# Designing an antibody Fv against a Saccharopolyspora ferredoxin subunit

The target is the nitrite reductase/ring-hydroxylating ferredoxin subunit from Saccharopolyspora.

Target sequence: MVSSEVHPPAESWVEVPGVSDLAQGEIVTTRVAGEFIAVCNADGVVRAFRDECPQCALPIGGGRLLGELLWCAGCVEPFDVPAGGVGRKRARLRLTARSLTVSGGTARIALSA

Starting Fv, with heavy and light chains each numbered sequentially: VH: EVQLVESGGGLVQPGGSLRLSCAASGFTFSSFAMNWVRQAPGKGLEWVSWIQQKGIIIYYADSVKGRFTISRDNAKNSLSLQMNSLRDEDTAVYYCARELIIGRKPGLDVWGQGTTVTVSS VL: DIQMTQSPSSVSASVGDRVTITCRASQGISKSLAWYQQKPGKAPKFLIYAASSLQSGVPSRFSGSGSGTDFTLTISSLQPEDFATYYCLQGYDFPYTFGGGTKVEIK

Backbone model:
Amino acid sequence: MVSSEVHPPAESWVEVPGVSDLAQGEIVTTRVAGEFIAVCNADGVVRAFRDECPQCALPIGGGRLLGELLWCAGCVEPFDVPAGGVGRKRARLRLTARSLTVSGGTARIALSA
Amino acid sequence: EVQLVESGGGLVQPGGSLRLSCAASGFTFSSFAMNWVRQAPGKGLEWVSWIQQKGIIIYYADSVKGRFTISRDNAKNSLSLQMNSLRDEDTAVYYCARELIIGRKPGLDVWGQGTTVTVSS
Amino acid sequence: DIQMTQSPSSVSASVGDRVTITCRASQGISKSLAWYQQKPGKAPKFLIYAASSLQSGVPSRFSGSGSGTDFTLTISSLQPEDFATYYCLQGYDFPYTFGGGTKVEIK
């Protein structure tokens, strides 16, 4: 996780039941406060991203998760999930990360409102 | 032909339980999020619950949280609603509905015929 | 929760009339608004998605418009089979919420 980002206020967090138990290699898509979110478990690292490839705009949740890399189905850009979604082929590309916390076995996701 | 068929409705006393089923056919069930929607006699439509394609993420209306449990069995193409601690206000026709998303805009495009639940002492 | 205020609650109309139904959301929902038609004893029928896009097989006399908070369903020339109750549904955020319905009746 890139350091000390300011997190949204607690009242803007949305519980997402079942995400805390997401298996390695799985991607799920949901909506949080009107935004489509992809949540993936990349080799034990669980991260949430806006469900949109920054290059081709296709849903990233329809891609392939191979190890730590989430591959866009359209442009085939591999995004480095533990590194915050940075493109491996084009480091200027980055998935839009969303805050995710797990506390007491419950996952919560927040958006920059 | 895309089809949804509900079953399991009936007459039950307050505090009782029922389990509704929805059989899906004619499409790849596991590719669609599913919903339950109900309609009390003479009233409008009320959304009840939503379940994600893999069954991992679930939402409920506040009126049913803690009492109803939505589930799906993708191998059997079935959606279920376990209803516990039933109240008079749960009396309704219950519909299952498939969610279609086009351009990131959802809609409930296929509905079953509904099954009637009556909660009465 | 997003409240959907639908108006009017009912309208009496004749065959051939132009009928306009509105839904207002309590907050912006972009175009995540769908319209449904329901006849007595039947399941709702999907008419319009994404505020303005007509579902396959729906007659062209139905149209939808709007974005944000204010949405309209228009029936340009009412036909006998259009007498029904109409509902809007927001799918922007959970919980999904329907409008209260508009009953279109024979005058």

All structures here are computed, and every effect on binding is a prediction that no experiment has checked.

1. Light Gly91 hydrogen-bonds through its backbone to target Arg31. What happens when Gly91Lys gives it a side chain? Result: The variant comes out far behind the starting design in the prediction. It has no reliable pose, but lysine plausibly crowds the site and brings a positive charge close to the arginine.

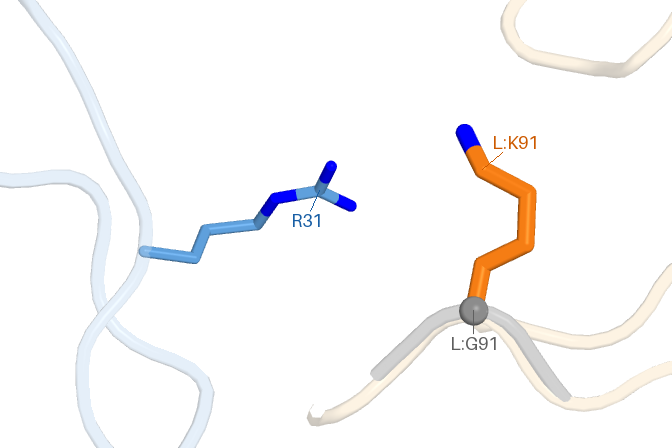
Light Gly91Lys is overlaid on the earlier pose near target Arg31, with the old residue gray, the new one orange and the target blue. Dashes in these pictures mark polar contacts in a single prediction; the description keeps to bonds found in a majority of the models.

2. Heavy Pro106 rests against target Arg31. How does Pro106Asp, with its negative charge, fare there? Result: The substitution is computed to be strongly unfavorable. No dependable structure emerges, though the outcome suggests that this position needs nonpolar contact with the arginine more than an opposite charge.

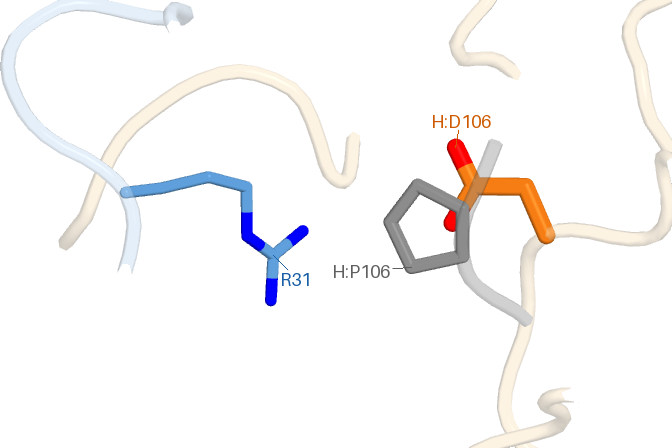
Heavy Pro106Asp is laid onto the earlier pose beside target Arg31.

3. Heavy Gln52 and Ile56 both contact target Val28. What follows from making Gln52Gly and Ile56Gly together? Result: The pair yields a much poorer predicted binder, with no settled placement on the target. Removing both side chains probably uncovers the valine and loosens the loop, but neither substitution can be blamed alone.

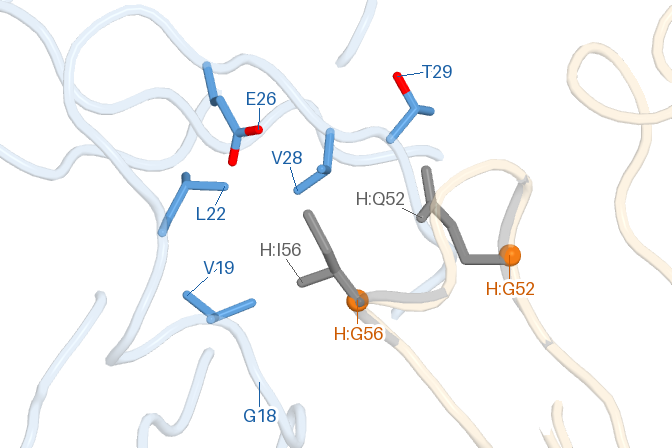
Heavy Gln52Gly and Ile56Gly are overlaid on the earlier pose with target Gly18, Val19, Leu22, Glu26, Val28 and Thr29.

4. What if only heavy Gln52 changes, with Gln52His offering target Val28 a ring? Result: This variant scores far below the working design, which is still the starting sequence. Its contacts are uncertain; the rigid ring may fit poorly where a flexible side chain lies against the valine.

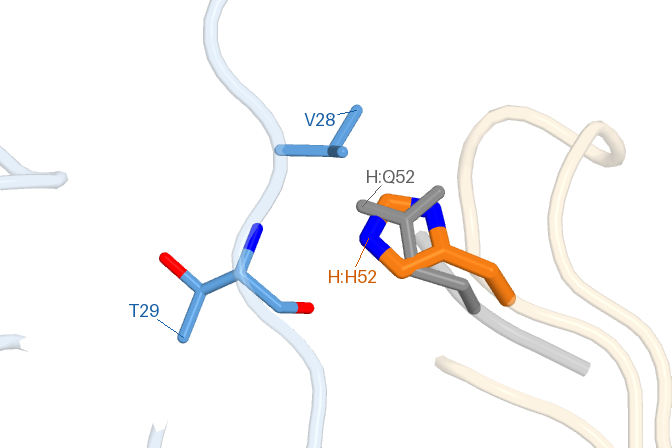
Heavy Gln52His is shown with target Val28 and Thr29.

5. Heavy Ile101 touches target Phe36, and the backbone of light Gly91 bonds to target Arg31. How do heavy Ile101Pro and light Gly91Leu act in combination? Result: The variant is expected to be a much weaker binder, and it cannot be placed with confidence. Proline might distort the heavy loop, or leucine might crowd the arginine as proposed for lysine in step 1, but their effects are not separated.

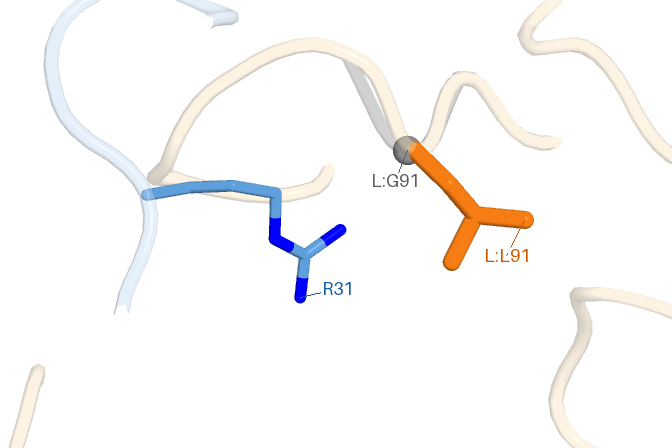
Light Gly91Leu is superimposed on the earlier pose near target Arg31.

6. The ring of light Phe94 lies against target Arg31. What does Phe94Leu, which is still hydrophobic, do? Result: It falls far behind in the prediction, without a trustworthy pose. A likely reason is that an aromatic face offers arginine broad contact and a cation–π attraction that leucine cannot supply.

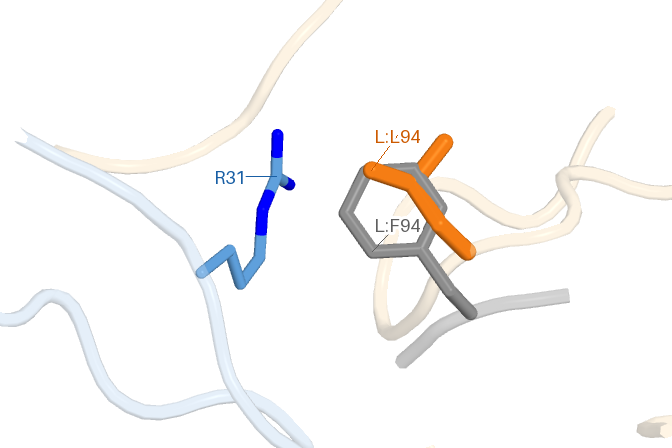
Light Phe94Leu appears beside target Arg31.

7. How about light Phe94Tyr, which adds a hydroxyl to that same ring beside target Arg31? Result: It scores below the working design, by less than leucine does. The pose is again uncertain. Keeping the ring may limit the damage, while the hydroxyl may be hard to accommodate.

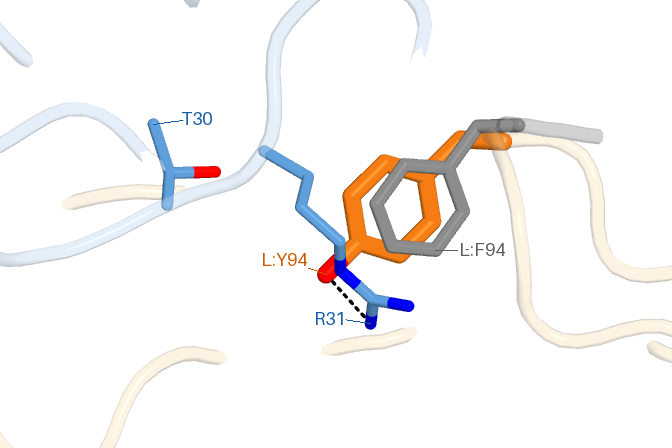
Light Phe94Tyr is drawn with target Thr30 and Arg31.

8. Heavy Pro106 also flanks target Arg31. What comes of Pro106Val, which exchanges its ring for a small branched side chain? Result: Valine comes out ahead in the prediction and enters the working design. It only grazes Arg31, while light Asp93 gains contact with target Gly34 and a hydrogen bond to its backbone. The valine's own contacts do not explain the gain, which may reflect a small shift in how the loops sit.

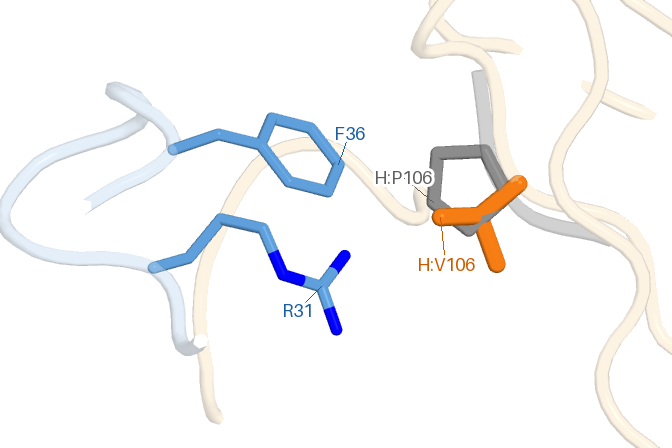
Heavy Pro106Val is shown with target Arg31 and Phe36.

9. Light Asp93 now touches target Ala33 and Gly34 and bonds to the Gly34 backbone. What is the effect of lengthening it through Asp93Glu? Result: The variant is a far poorer predicted binder, with no clear binding arrangement. Since the charge is unchanged, the close approach to the target backbone probably depends on aspartate's shorter reach.

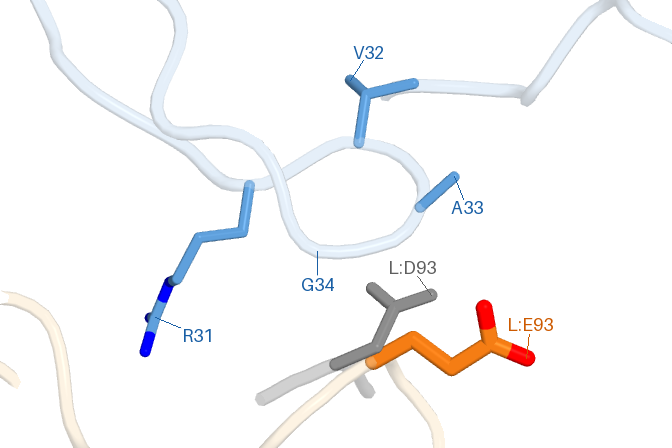
Light Asp93Glu appears with target Arg31, Val32, Ala33 and Gly34.

10. Light Tyr92 sits against target Gly34. How does Tyr92Met compare? Result: Methionine is computed to be highly unfavorable, and its contacts cannot be assigned reliably. Glycine leaves the target backbone exposed, and a flat ring may cover that surface better than a flexible chain.

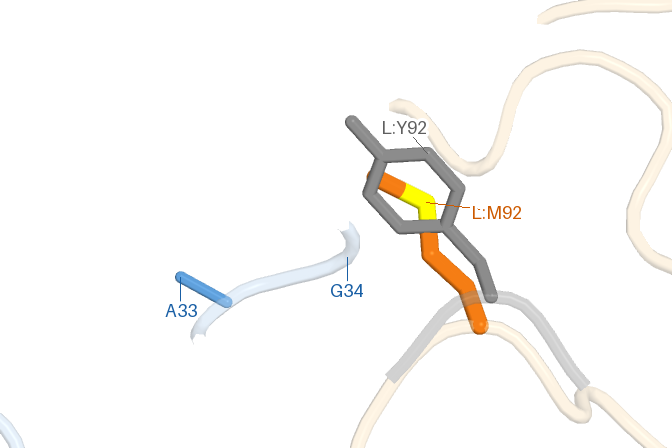
Light Tyr92Met is drawn beside target Ala33 and Gly34.

11. Light Tyr96 hydrogen-bonds to target Arg31. What happens with Tyr96Gln, a smaller polar side chain? Result: The variant is expected to be a stronger binder and becomes the working design, retaining heavy Val106. Glutamine keeps the bond to Arg31, and heavy Val106 now presses against that arginine. Light Tyr92 gains contact with target Ala33 and a bond to its backbone, while light Asp93 loses its contact and bond with target Gly34. The slimmer residue may let its neighbors settle closer.

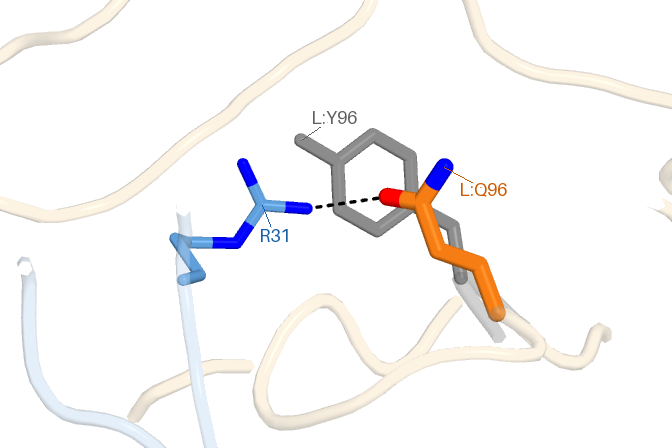
Light Tyr96Gln is shown next to target Arg31.

12. Light Gln96 is a neutral hydrogen-bond partner for target Arg31. What does charging it through Gln96Glu do? Result: Glutamate scores below the working design, although it forms a salt bridge with the arginine. Heavy Glu99 already pairs with Arg31, so a second acid may cost more to remove from water than it returns.

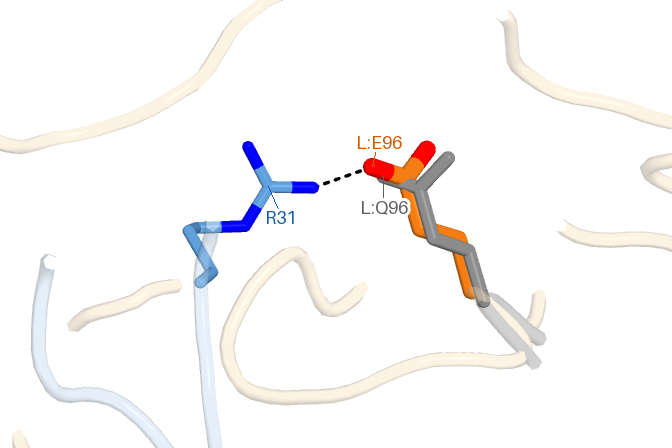
Light Gln96Glu is drawn with target Arg31.

13. Heavy Gln52 contacts target Val28, whereas heavy Lys105 has no lasting contact with the target. How do Gln52Glu and Lys105Tyr fare together? Result: The pair is computed to be favorable, and both join the working design. Glu52 stays against Val28, Tyr105 brushes target Phe36, and heavy Val106 gains contact with Phe36. Heavy Arg104 loses a salt bridge to target Asp51, and light Asp93 loses its packing against target Ala33. Better coverage of Phe36 may outweigh those losses, but neither substitution can take the credit alone.

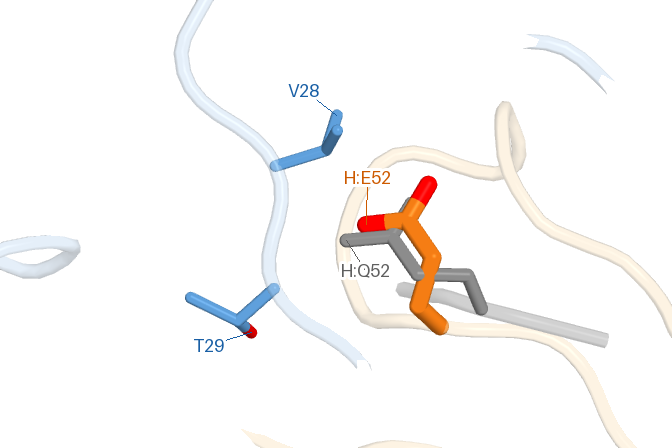
Heavy Gln52Glu appears with target Val28 and Thr29.

14. Heavy Ile56 touches target Leu22, Glu26 and Val28. What follows when Ile56Leu moves its branch point? Result: The variant lands far behind in the prediction. Leucine keeps only the Val28 contact. Heavy Trp50 also parts from target Thr30, heavy Ile57 parts from target Val19, and heavy Lys54 loses its salt bridge to target Glu26. Isoleucine's shape appears to help seat the whole loop.

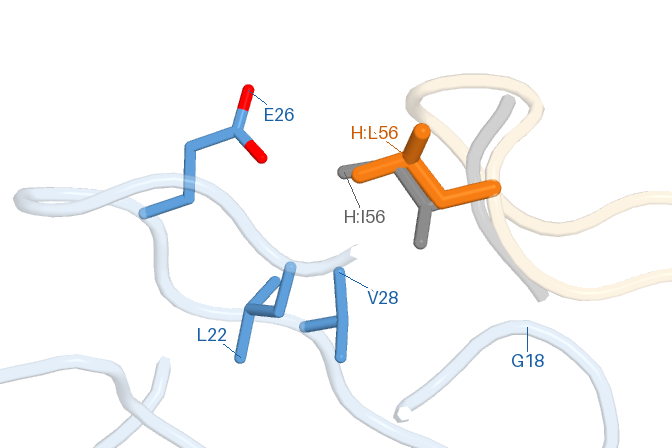
Heavy Ile56Leu is shown among target Gly18, Leu22, Glu26 and Val28.

15. Heavy Ile101 meets target Phe36, while light Tyr92 contacts target Ala33 and Gly34 and bonds to both backbones. What do heavy Ile101Leu and light Tyr92Phe do together? Result: They give a poorer predicted binder. Leu101 still meets Phe36, but heavy Val106 no longer does. Phe92 keeps both contacts and the backbone-to-backbone bond with Gly34, yet loses the bond to Ala33, against which light Asp93 packs again. Either loss could contribute, and this step does not distinguish them.

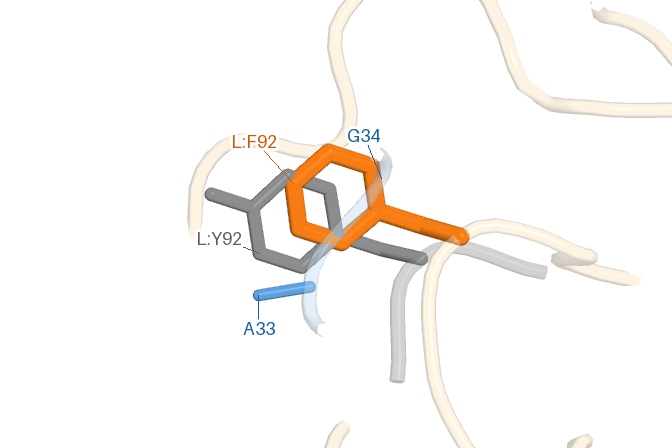
Light Tyr92Phe is drawn with target Ala33 and Gly34.

16. Heavy Ile101 gives target Phe36 an aliphatic partner. How does an aromatic one, Ile101Phe, compare? Result: The variant is expected to be a weaker binder. The new ring contacts Phe36, and light Asp93 regains packing against target Ala33, so the contacts offer no clear explanation.

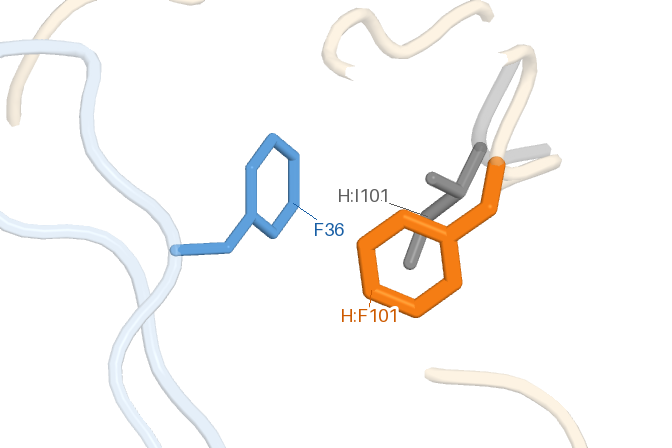
Heavy Ile101Phe appears beside target Phe36.

17. Heavy Glu52 lies against target Val28. What happens when Glu52Arg reverses its charge? Result: Arginine scores far below the working design and leaves no reliable pose. Taken with histidine in step 4, this suggests a site suited to the size and shape of glutamine or glutamate, though charge may matter too.

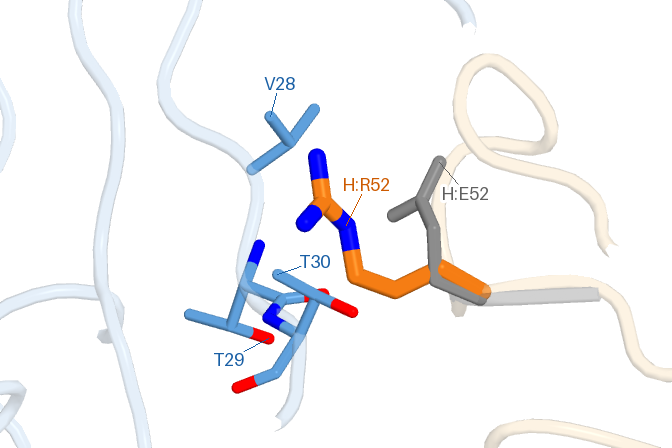
Heavy Glu52Arg is overlaid on the earlier pose with target Val28, Thr29 and Thr30.

The best design overall is the working design from step 13, carrying heavy Gln52Glu, Lys105Tyr and Pro106Val, and light Tyr96Gln. It comes out far ahead of the start in the prediction, with a confidently modeled interface.

Final sequence: VH: EVQLVESGGGLVQPGGSLRLSCAASGFTFSSFAMNWVRQAPGKGLEWVSWIEQKGIIIYYADSVKGRFTISRDNAKNSLSLQMNSLRDEDTAVYYCARELIIGRYVGLDVWGQGTTVTVSS VL: DIQMTQSPSSVSASVGDRVTITCRASQGISKSLAWYQQKPGKAPKFLIYAASSLQSGVPSRFSGSGSGTDFTLTISSLQPEDFATYYCLQGYDFPQTFGGGTKVEIK

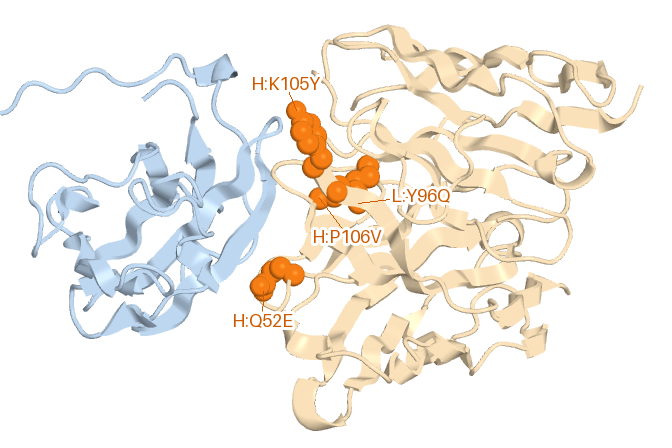
The whole final complex shows the target in pale blue and the binder in pale orange, with side chains that differ from the start as orange spheres.

The predictions favor a binder that surrounds target Arg31 with varied partners: an acid at heavy 99, a small nonpolar valine at heavy 106, a glycine backbone at light 91, a phenylalanine ring at light 94 and a neutral glutamine at light 96. Nearby, the backbone of target Ala33 and Gly34 is best met by light Tyr92 and the short light Asp93. Target Phe36 is covered by heavy Ile101 and Val106.

Around target Val28, the predictions favor isoleucine at heavy 56 and glutamate or glutamine at heavy 52, with glutamate tested only alongside heavy Tyr105. Heavy Trp50, Ile57 and Tyr59 extend this packing, and heavy Lys54 pairs with target Glu26, although none of these four is varied.

The predictions argue against extra acids beside target Arg31, large side chains at light 91, loss of the rings at light 92 or 94, histidine or arginine at heavy 52, and phenylalanine at heavy 101. Even conservative substitutions at heavy 56 and light 93 carry large predicted costs, so side-chain shape deserves as much care as chemical class.